The target is a STAS/SEC14 domain-containing protein from Tepidibacillus.

Target sequence: MEHPIIAYPSENRIEWSYRREDSVMLLLELIEKNLLLLQGKPFVFLVDIRLIRYILPDDKKIIFQLIHQIKSHGLVGLAYLVDFRNYIRMQTLISLNQLPFKEVVFKREDEARKYLNDLITDSLKKCIL

Starting antibody Fv: VH: EVQLVESGGGLVQPGGSLRLSCAASEITEEESEDRWVRQAPGKGLEWVSDIGSDGSQGYADSVKGRFSISRDNSKNTMYLQMSDLRAEDTAVYYCARTWLENDKYKNVWGQGTTVTVSS VL: DIQMTQSPASLSASVGDRVTISCQASQDISKYLNWYQHKPGRAPKLLIFDTLILATGVPSRFSGSGSGTHFTLTISSLQPEDIATYYCLQSYYKPVTFGGGTKVEIK

Predicted structure:
Amino acid sequence: MEHPIIAYPSENRIEWSYRREDSVMLLLELIEKNLLLLQGKPFVFLVDIRLIRYILPDDKKIIFQLIHQIKSHGLVGLAYLVDFRNYIRMQTLISLNQLPFKEVVFKREDEARKYLNDLITDSLKKCIL
Amino acid sequence: EVQLVESGGGLVQPGGSLRLSCAASEITEEESEDRWVRQAPGKGLEWVSDIGSDGSQGYADSVKGRFSISRDNSKNTMYLQMSDLRAEDTAVYYCARTWLENDKYKNVWGQGTTVTVSS
Amino acid sequence: DIQMTQSPASLSASVGDRVTISCQASQDISKYLNWYQHKPGRAPKLLIFDTLILATGVPSRFSGSGSGTHFTLTISSLQPEDIATYYCLQSYYKPVTFGGGTKVEIK
């Protein structure tokens, strides 16, 4: 994966393809650069964890660290894309986060992106009369 | 309700081959993981092989290079091709499937098919 | 390879007894341990997924606990239909390994 974090500014979305081998320092730098492309607008975040068969405590720590980095920068929603073996596991993990926005777990990327697009569209409508 | 039915067991001489089949009565949705587990006479359960719907495969060291797992989604059937069979391969072979349905894990096993390797 | 050591190998208990079966992993497997019930002449059956999650249709008298390397399966009140051999399984490391089984009988 050449670019583990990619912004889609026309859709107000950032996507992260999570891999254990990626440096946390590199990820923090990439997320900052991608936030600039959003120009301070509200956005949604997709975390793709489908390469992880067994979610470990260290995976959670890294993922939450990035979420913490971006949560005050206009983040309005999160979706996680997981292998089916992690569906219930991930539901349990996110139930403990108590973030000020909803987190949702998906197995299919088309469903995850549709959810996030609907969410950001509704958020933007509330700002426009 | 999903049921699994194994077939293809039988009596075979050492060095012989068999192909086991595991047919599911209904198509399980989306992603799943299929396994072969065997039980030799008087022994416990032993994992043999697995295959995910993503094509990932695993084999026990005792069967690696001799057994091949495959899956035909159009027939909702998985297979275990067994070659170079040995006396220690004598067992009841079970297939099992795990998948997610209505946000709950489902797991089913077949009733088993017997393989006997004897000269 | 991860060794899974079950104890006891067998036990006898009366109807209504609390039964506890242990499973020890040779390495840390987090919470990723399953329990299976196998009755003679029948297909094996998943009881507990990931240490704690009761499979659909499994009676609430079955429960699991543990993490890391030590895990238990508990039957709070043994019933006649619980006569079976019970196996733990780890799938966290390849190769996937079962415990040796615990045979449960009624006195």

All structures and binding effects here come from computation, not from measurement.

Problem: The first design changes L:serine 30, which has no stable target contact, to tyrosine. (H: and L: mark the antibody's heavy and light chains, each numbered sequentially; unprefixed residues are the target's.) How does it compare with the start?

Solution: Computed binding goes up, making this the incumbent, the best design so far and the base for further mutations. The ring rests against Leu56 and Pro57, probably covering nonpolar surface that serine cannot reach.

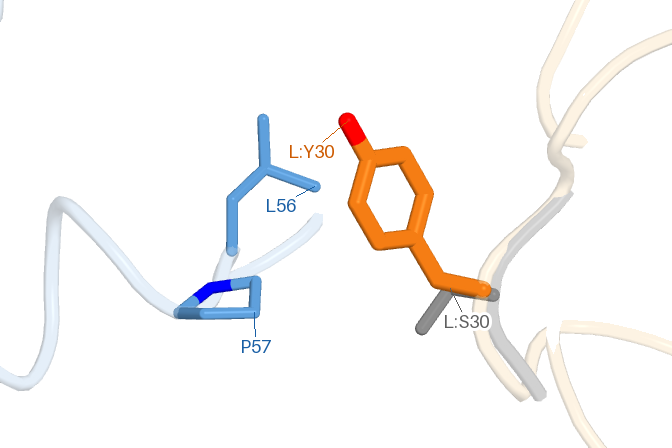
L:serine 30 (gray) to tyrosine (orange), beside the target's Leu56 and Pro57 (blue). Only one of the repeated predictions is pictured each time, with dashes for its possible hydrogen bonds; the text counts only contacts that most of the models share.

Problem: H:Tyr105, in CDR-H3, hydrogen-bonds to the backbone of Phe84 and Arg85 and lies against both, plus Ile88. What does H:tyrosine 105 to serine do?

Solution: Computed binding drops sharply, and no reliable complex is predicted. Serine keeps a hydroxyl but is probably too short to reach this target helix.

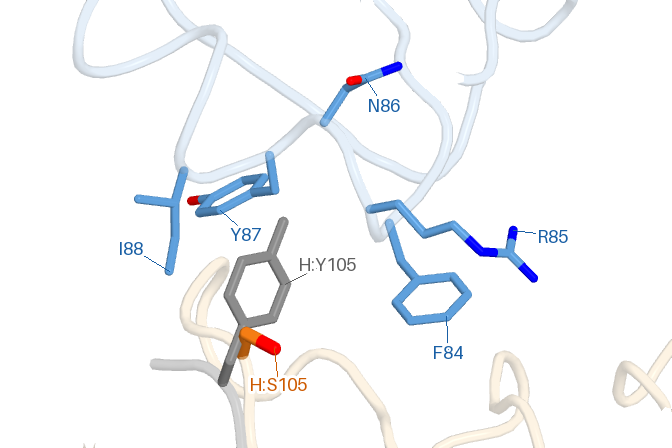
H:tyrosine 105 to serine, overlaid on the incumbent's pose near Phe84, Arg85 and Ile88.

Problem: What about H:tyrosine 105 to valine, facing the same three residues?

Solution: Again computed binding falls steeply, leaving the antibody's placement uncertain. A small hydrophobic group apparently cannot replace the ring and its hydroxyl.

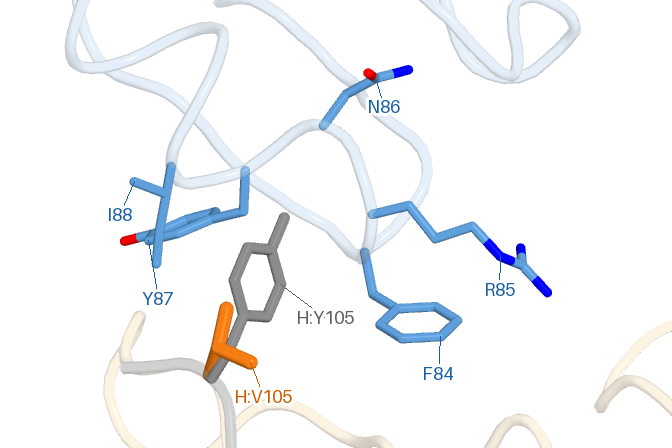
H:tyrosine 105 to valine, overlaid on the incumbent's pose near Phe84, Arg85 and Ile88.

Problem: H:tyrosine 105 to methionine comes with H:glutamate 33 to lysine, where the glutamate forms salt bridges with Arg53 and Arg85. What follows?

Solution: Computed binding goes far down, without a dependable pose. Lysine may repel the arginines, but losing the tyrosine could suffice.

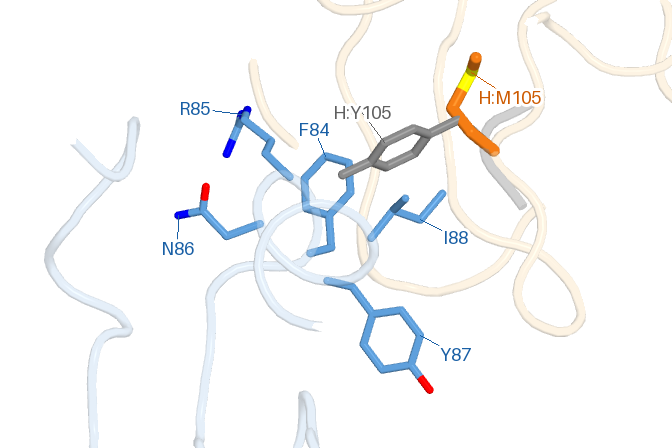
H:tyrosine 105 to methionine, superimposed on the incumbent's pose beside Phe84, Arg85 and Ile88.

Problem: This design combines H:serine 32 to histidine, H:glycine 52 to glutamate, H:leucine 100 to valine and L:isoleucine 53 to phenylalanine. The leucine sits against Tyr87, Ile88 and Lys107; the serine, glycine and isoleucine graze Phe84, Arg85 and Ile88, respectively. How does it fare?

Solution: Computed binding rises, and all four mutations enter the incumbent. H:Glu52 forms salt bridges with Arg53 and Arg85. H:Val100 meets Phe84, Tyr87 and Ile88, and its backbone hydrogen-bonds to Lys107. H:His32 only brushes Phe84, as L:Phe53 does Thr92. Charge pairing or altered packing may help, but no mutation is isolated.

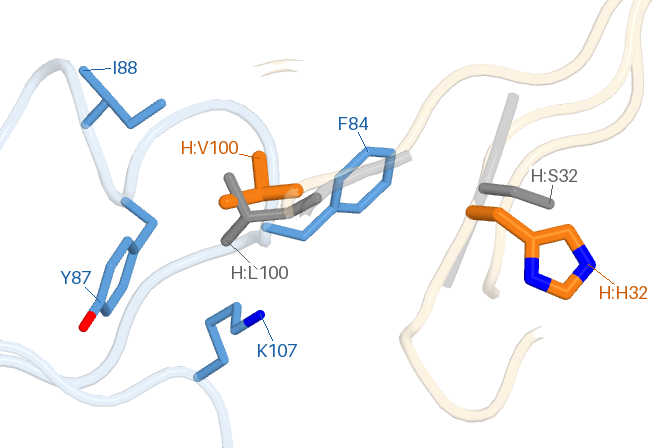
H:leucine 100 to valine and H:serine 32 to histidine, with Phe84, Tyr87, Ile88 and Lys107.

Problem: H:serine 53, H:threonine 98 and H:tyrosine 105 all go to glycine, and L:tyrosine 92 to histidine. The first two skim Phe84, H:Tyr105 contacts Arg85 and Ile88, and L:Tyr92 lies against Tyr54 and Leu56. What is the effect?

Solution: Computed binding plunges, and the pose is unresolved. Removing H:Tyr105 is a likely cause, and three glycines may also loosen the loops.

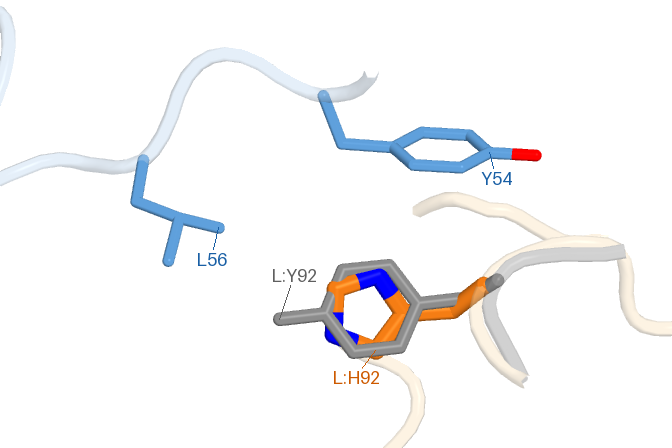
L:tyrosine 92 to histidine, placed on the incumbent's pose beside Tyr54 and Leu56.

Problem: H:Val100 touches Phe84, Tyr87, Ile88 and Lys107. What comes of H:valine 100 to isoleucine?

Solution: Computed binding holds about level, so the incumbent keeps valine. Isoleucine retains only the contacts with Phe84 and Ile88, suggesting that either branched side chain serves this hydrophobic patch.

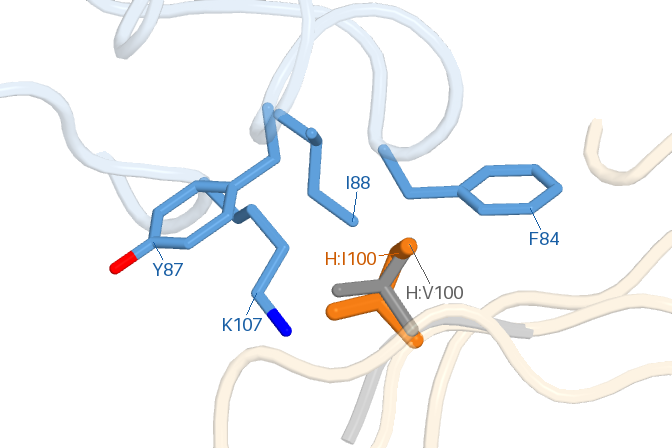
H:valine 100 to isoleucine, among Phe84, Tyr87, Ile88 and Lys107.

Problem: H:Glu33 now pairs with Arg85, and H:Glu52 with both Arg53 and Arg85. What happens with H:glutamate 33 to phenylalanine and H:glutamate 52 to aspartate?

Solution: The result is a large fall in computed binding, with no trustworthy structure. Removing one acid and shortening the other plausibly leaves the arginines poorly compensated.

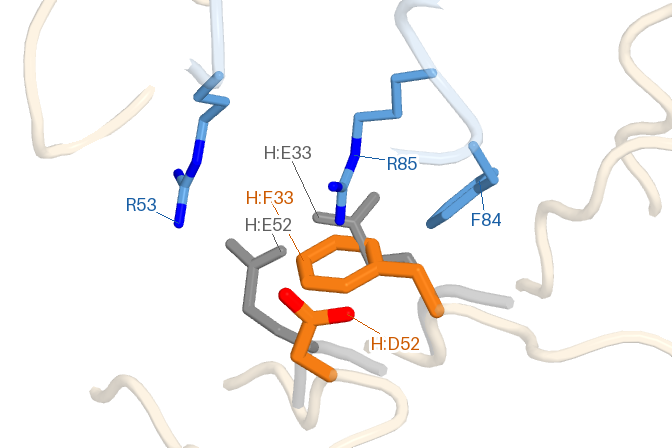
H:glutamate 33 to phenylalanine and H:glutamate 52 to aspartate, overlaid on the incumbent's pose near Arg53 and Arg85.

Problem: H:Tyr105 contacts Arg85 and Ile88, while L:Asp50 forms a salt bridge with Arg89. How do H:tyrosine 105 to glutamine and L:aspartate 50 to glycine fare?

Solution: Computed binding sinks a long way, and the antibody cannot be placed with confidence. The missing acid may compound the loss of the ring.

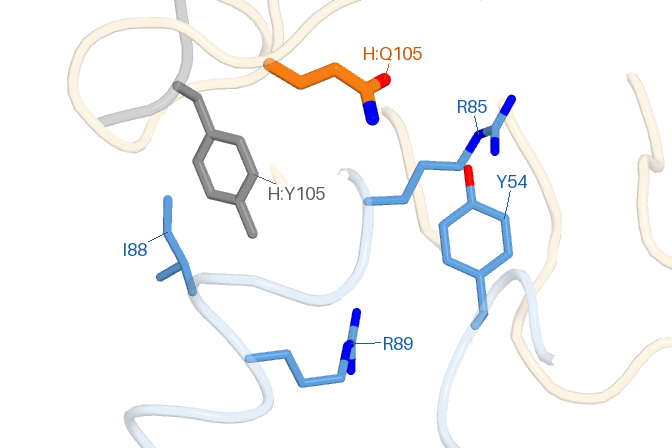
H:tyrosine 105 to glutamine, with Tyr54, Arg85, Ile88 and Arg89.

Problem: Next come H:glycine 58 to lysine, H:threonine 98 to asparagine, H:lysine 104 to glutamate and L:serine 91 to valine. H:Gly58 has no lasting contact, H:Thr98 grazes Phe84, H:Lys104 grazes Ile88, and the L:Ser91 backbone hydrogen-bonds to Tyr54. What results?

Solution: Computed binding goes down heavily. L:Val91 keeps the backbone bond, and the other new residues make little or no contact. H:Glu31 loses its packing against Phe84, as does H:Glu33 against Arg85, but these shifts hardly explain so large a fall.

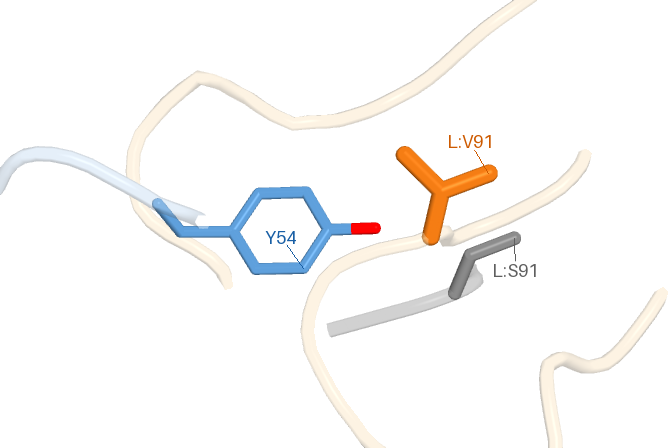
L:serine 91 to valine, beside Tyr54.

Problem: L:Lys31 has no consistent target partner, and L:Tyr92 rests on Tyr54 and Leu56. What do L:lysine 31 to aspartate and L:tyrosine 92 to leucine do?

Solution: Up goes computed binding, and the incumbent takes both. L:Asp31 forms a salt bridge with Arg89, neighbouring L:Tyr32 gains a hydrogen bond to that arginine, and L:Leu92 still covers Tyr54. Reversing the charge near Arg89 is a plausible reason, though leucine may contribute.

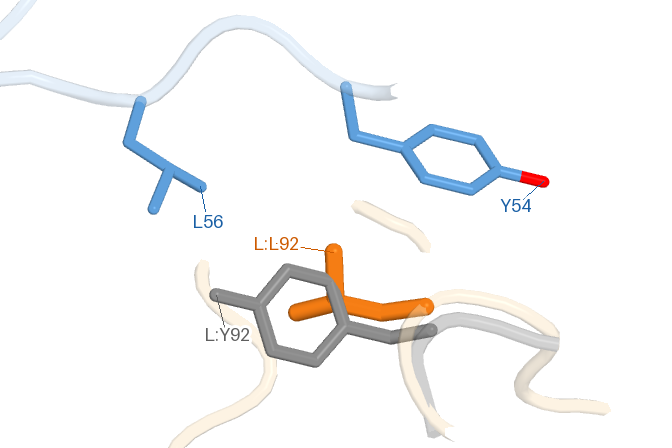
L:tyrosine 92 to leucine, beside Tyr54 and Leu56.

Problem: L:Tyr30 covers Leu56 and Pro57, and L:Asp50 pairs with Arg89. What about L:tyrosine 30 to lysine with L:aspartate 50 to glutamate?

Solution: Computed binding drops substantially. L:Lys30 touches Pro57 but not Leu56, while L:Glu50 preserves the salt bridge. Lost ring packing probably hurts, and the longer acid may fit less comfortably.

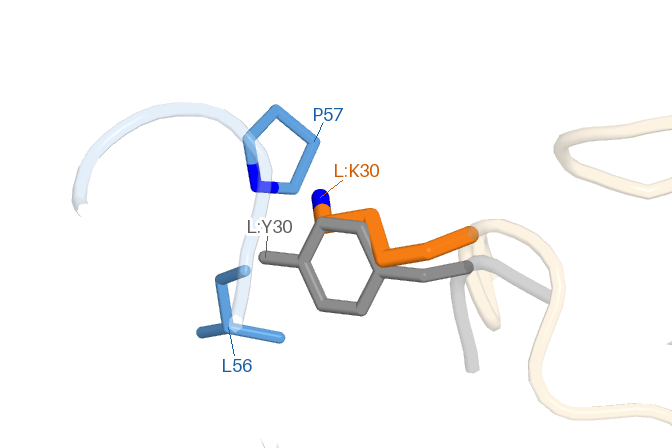
L:tyrosine 30 to lysine, beside Leu56 and Pro57.

Problem: What if L:tyrosine 30 to lysine instead accompanies H:threonine 98 to isoleucine, at a position that just reaches Phe84?

Solution: Computed binding goes down, and the incumbent stays. H:Ile98 settles against Phe84, but the lysine again misses Leu56. That shared loss points to the tyrosine's value, although neither design tests lysine alone.

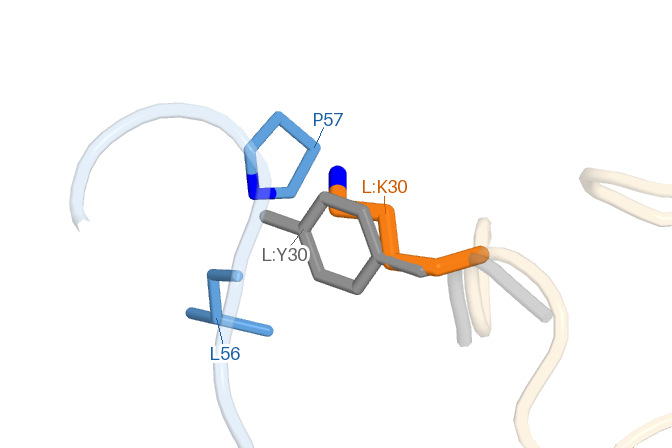
L:tyrosine 30 to lysine in this design, with Leu56 and Pro57.

Problem: H:Glu52 bridges Arg53 and Arg85, and H:Asp103 leans on and hydrogen-bonds to Tyr87. What follows from H:glutamate 52 to leucine and H:aspartate 103 to glycine?

Solution: Computed binding scarcely moves, and neither mutation is kept. H:Leu52 lies against Arg53, while H:Gly103 only brushes Tyr87 and Ile88. Both acids seem replaceable, perhaps because H:Glu33 still supplies negative charge and new packing offsets the losses.

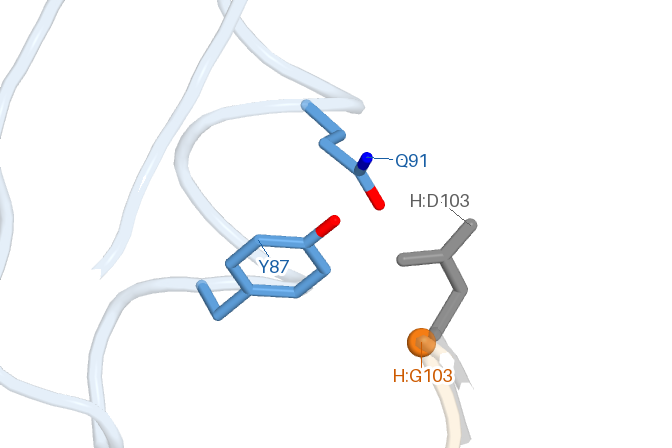
H:aspartate 103 to glycine, near Tyr87 and Gln91.

Problem: H:Gln57 makes no persistent contact. L:Tyr32 presses against Tyr54, Ile55 and Arg89, hydrogen-bonding to Arg89 and the Ile55 backbone. How do H:glutamine 57 to threonine and L:tyrosine 32 to isoleucine fare?

Solution: Computed binding climbs, giving a new incumbent. L:Ile32 touches only Tyr54, H:Thr57 finds no stable partner, and H:Thr98 now packs against Phe84. With hydrogen bonds lost, the contacts do not readily explain the gain.

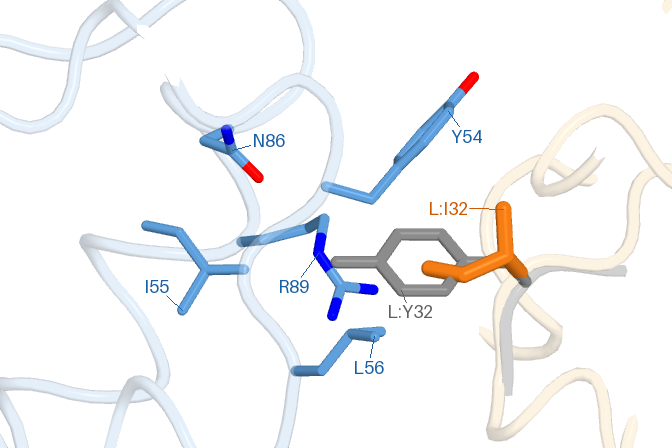
L:tyrosine 32 to isoleucine, near Tyr54, Ile55 and Arg89.

This last incumbent is the best design overall, with computed binding far above the start and a confidently predicted interface.

Final sequence: VH: EVQLVESGGGLVQPGGSLRLSCAASEITEEEHEDRWVRQAPGKGLEWVSDIESDGSTGYADSVKGRFSISRDNSKNTMYLQMSDLRAEDTAVYYCARTWVENDKYKNVWGQGTTVTVSS VL: DIQMTQSPASLSASVGDRVTISCQASQDIYDILNWYQHKPGRAPKLLIFDTLFLATGVPSRFSGSGSGTHFTLTISSLQPEDIATYYCLQSLYKPVTFGGGTKVEIK

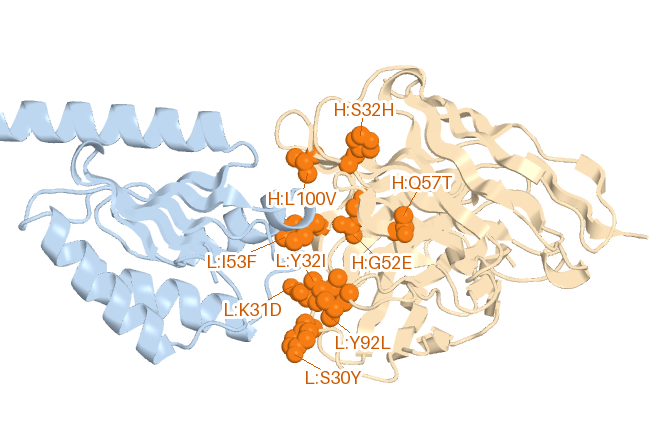
The final complex, with the target pale blue, the antibody pale orange and side chains that differ from the start as orange spheres.

The predictions favor acids facing the target's arginines: H:Glu33 and the more replaceable H:Glu52 toward Arg53 and Arg85, and L:Asp31 and L:Asp50 toward Arg89. They also favor nonpolar cover, with L:Tyr30 over Leu56 and Pro57, L:Ile32 and L:Leu92 against Tyr54, and valine or isoleucine at H:100 against Phe84. Several of these preferences rest on combined mutations.

They favor keeping H:Tyr105 too. Every design replacing it loses much computed binding, yet its direct contacts fade by the final model, so it may partly act by shaping CDR-H3. The changes to avoid, by these predictions, are removing that ring, placing lysine at L:30, and replacing H:Glu33 or L:Asp50, though the last three are seen only alongside other mutations.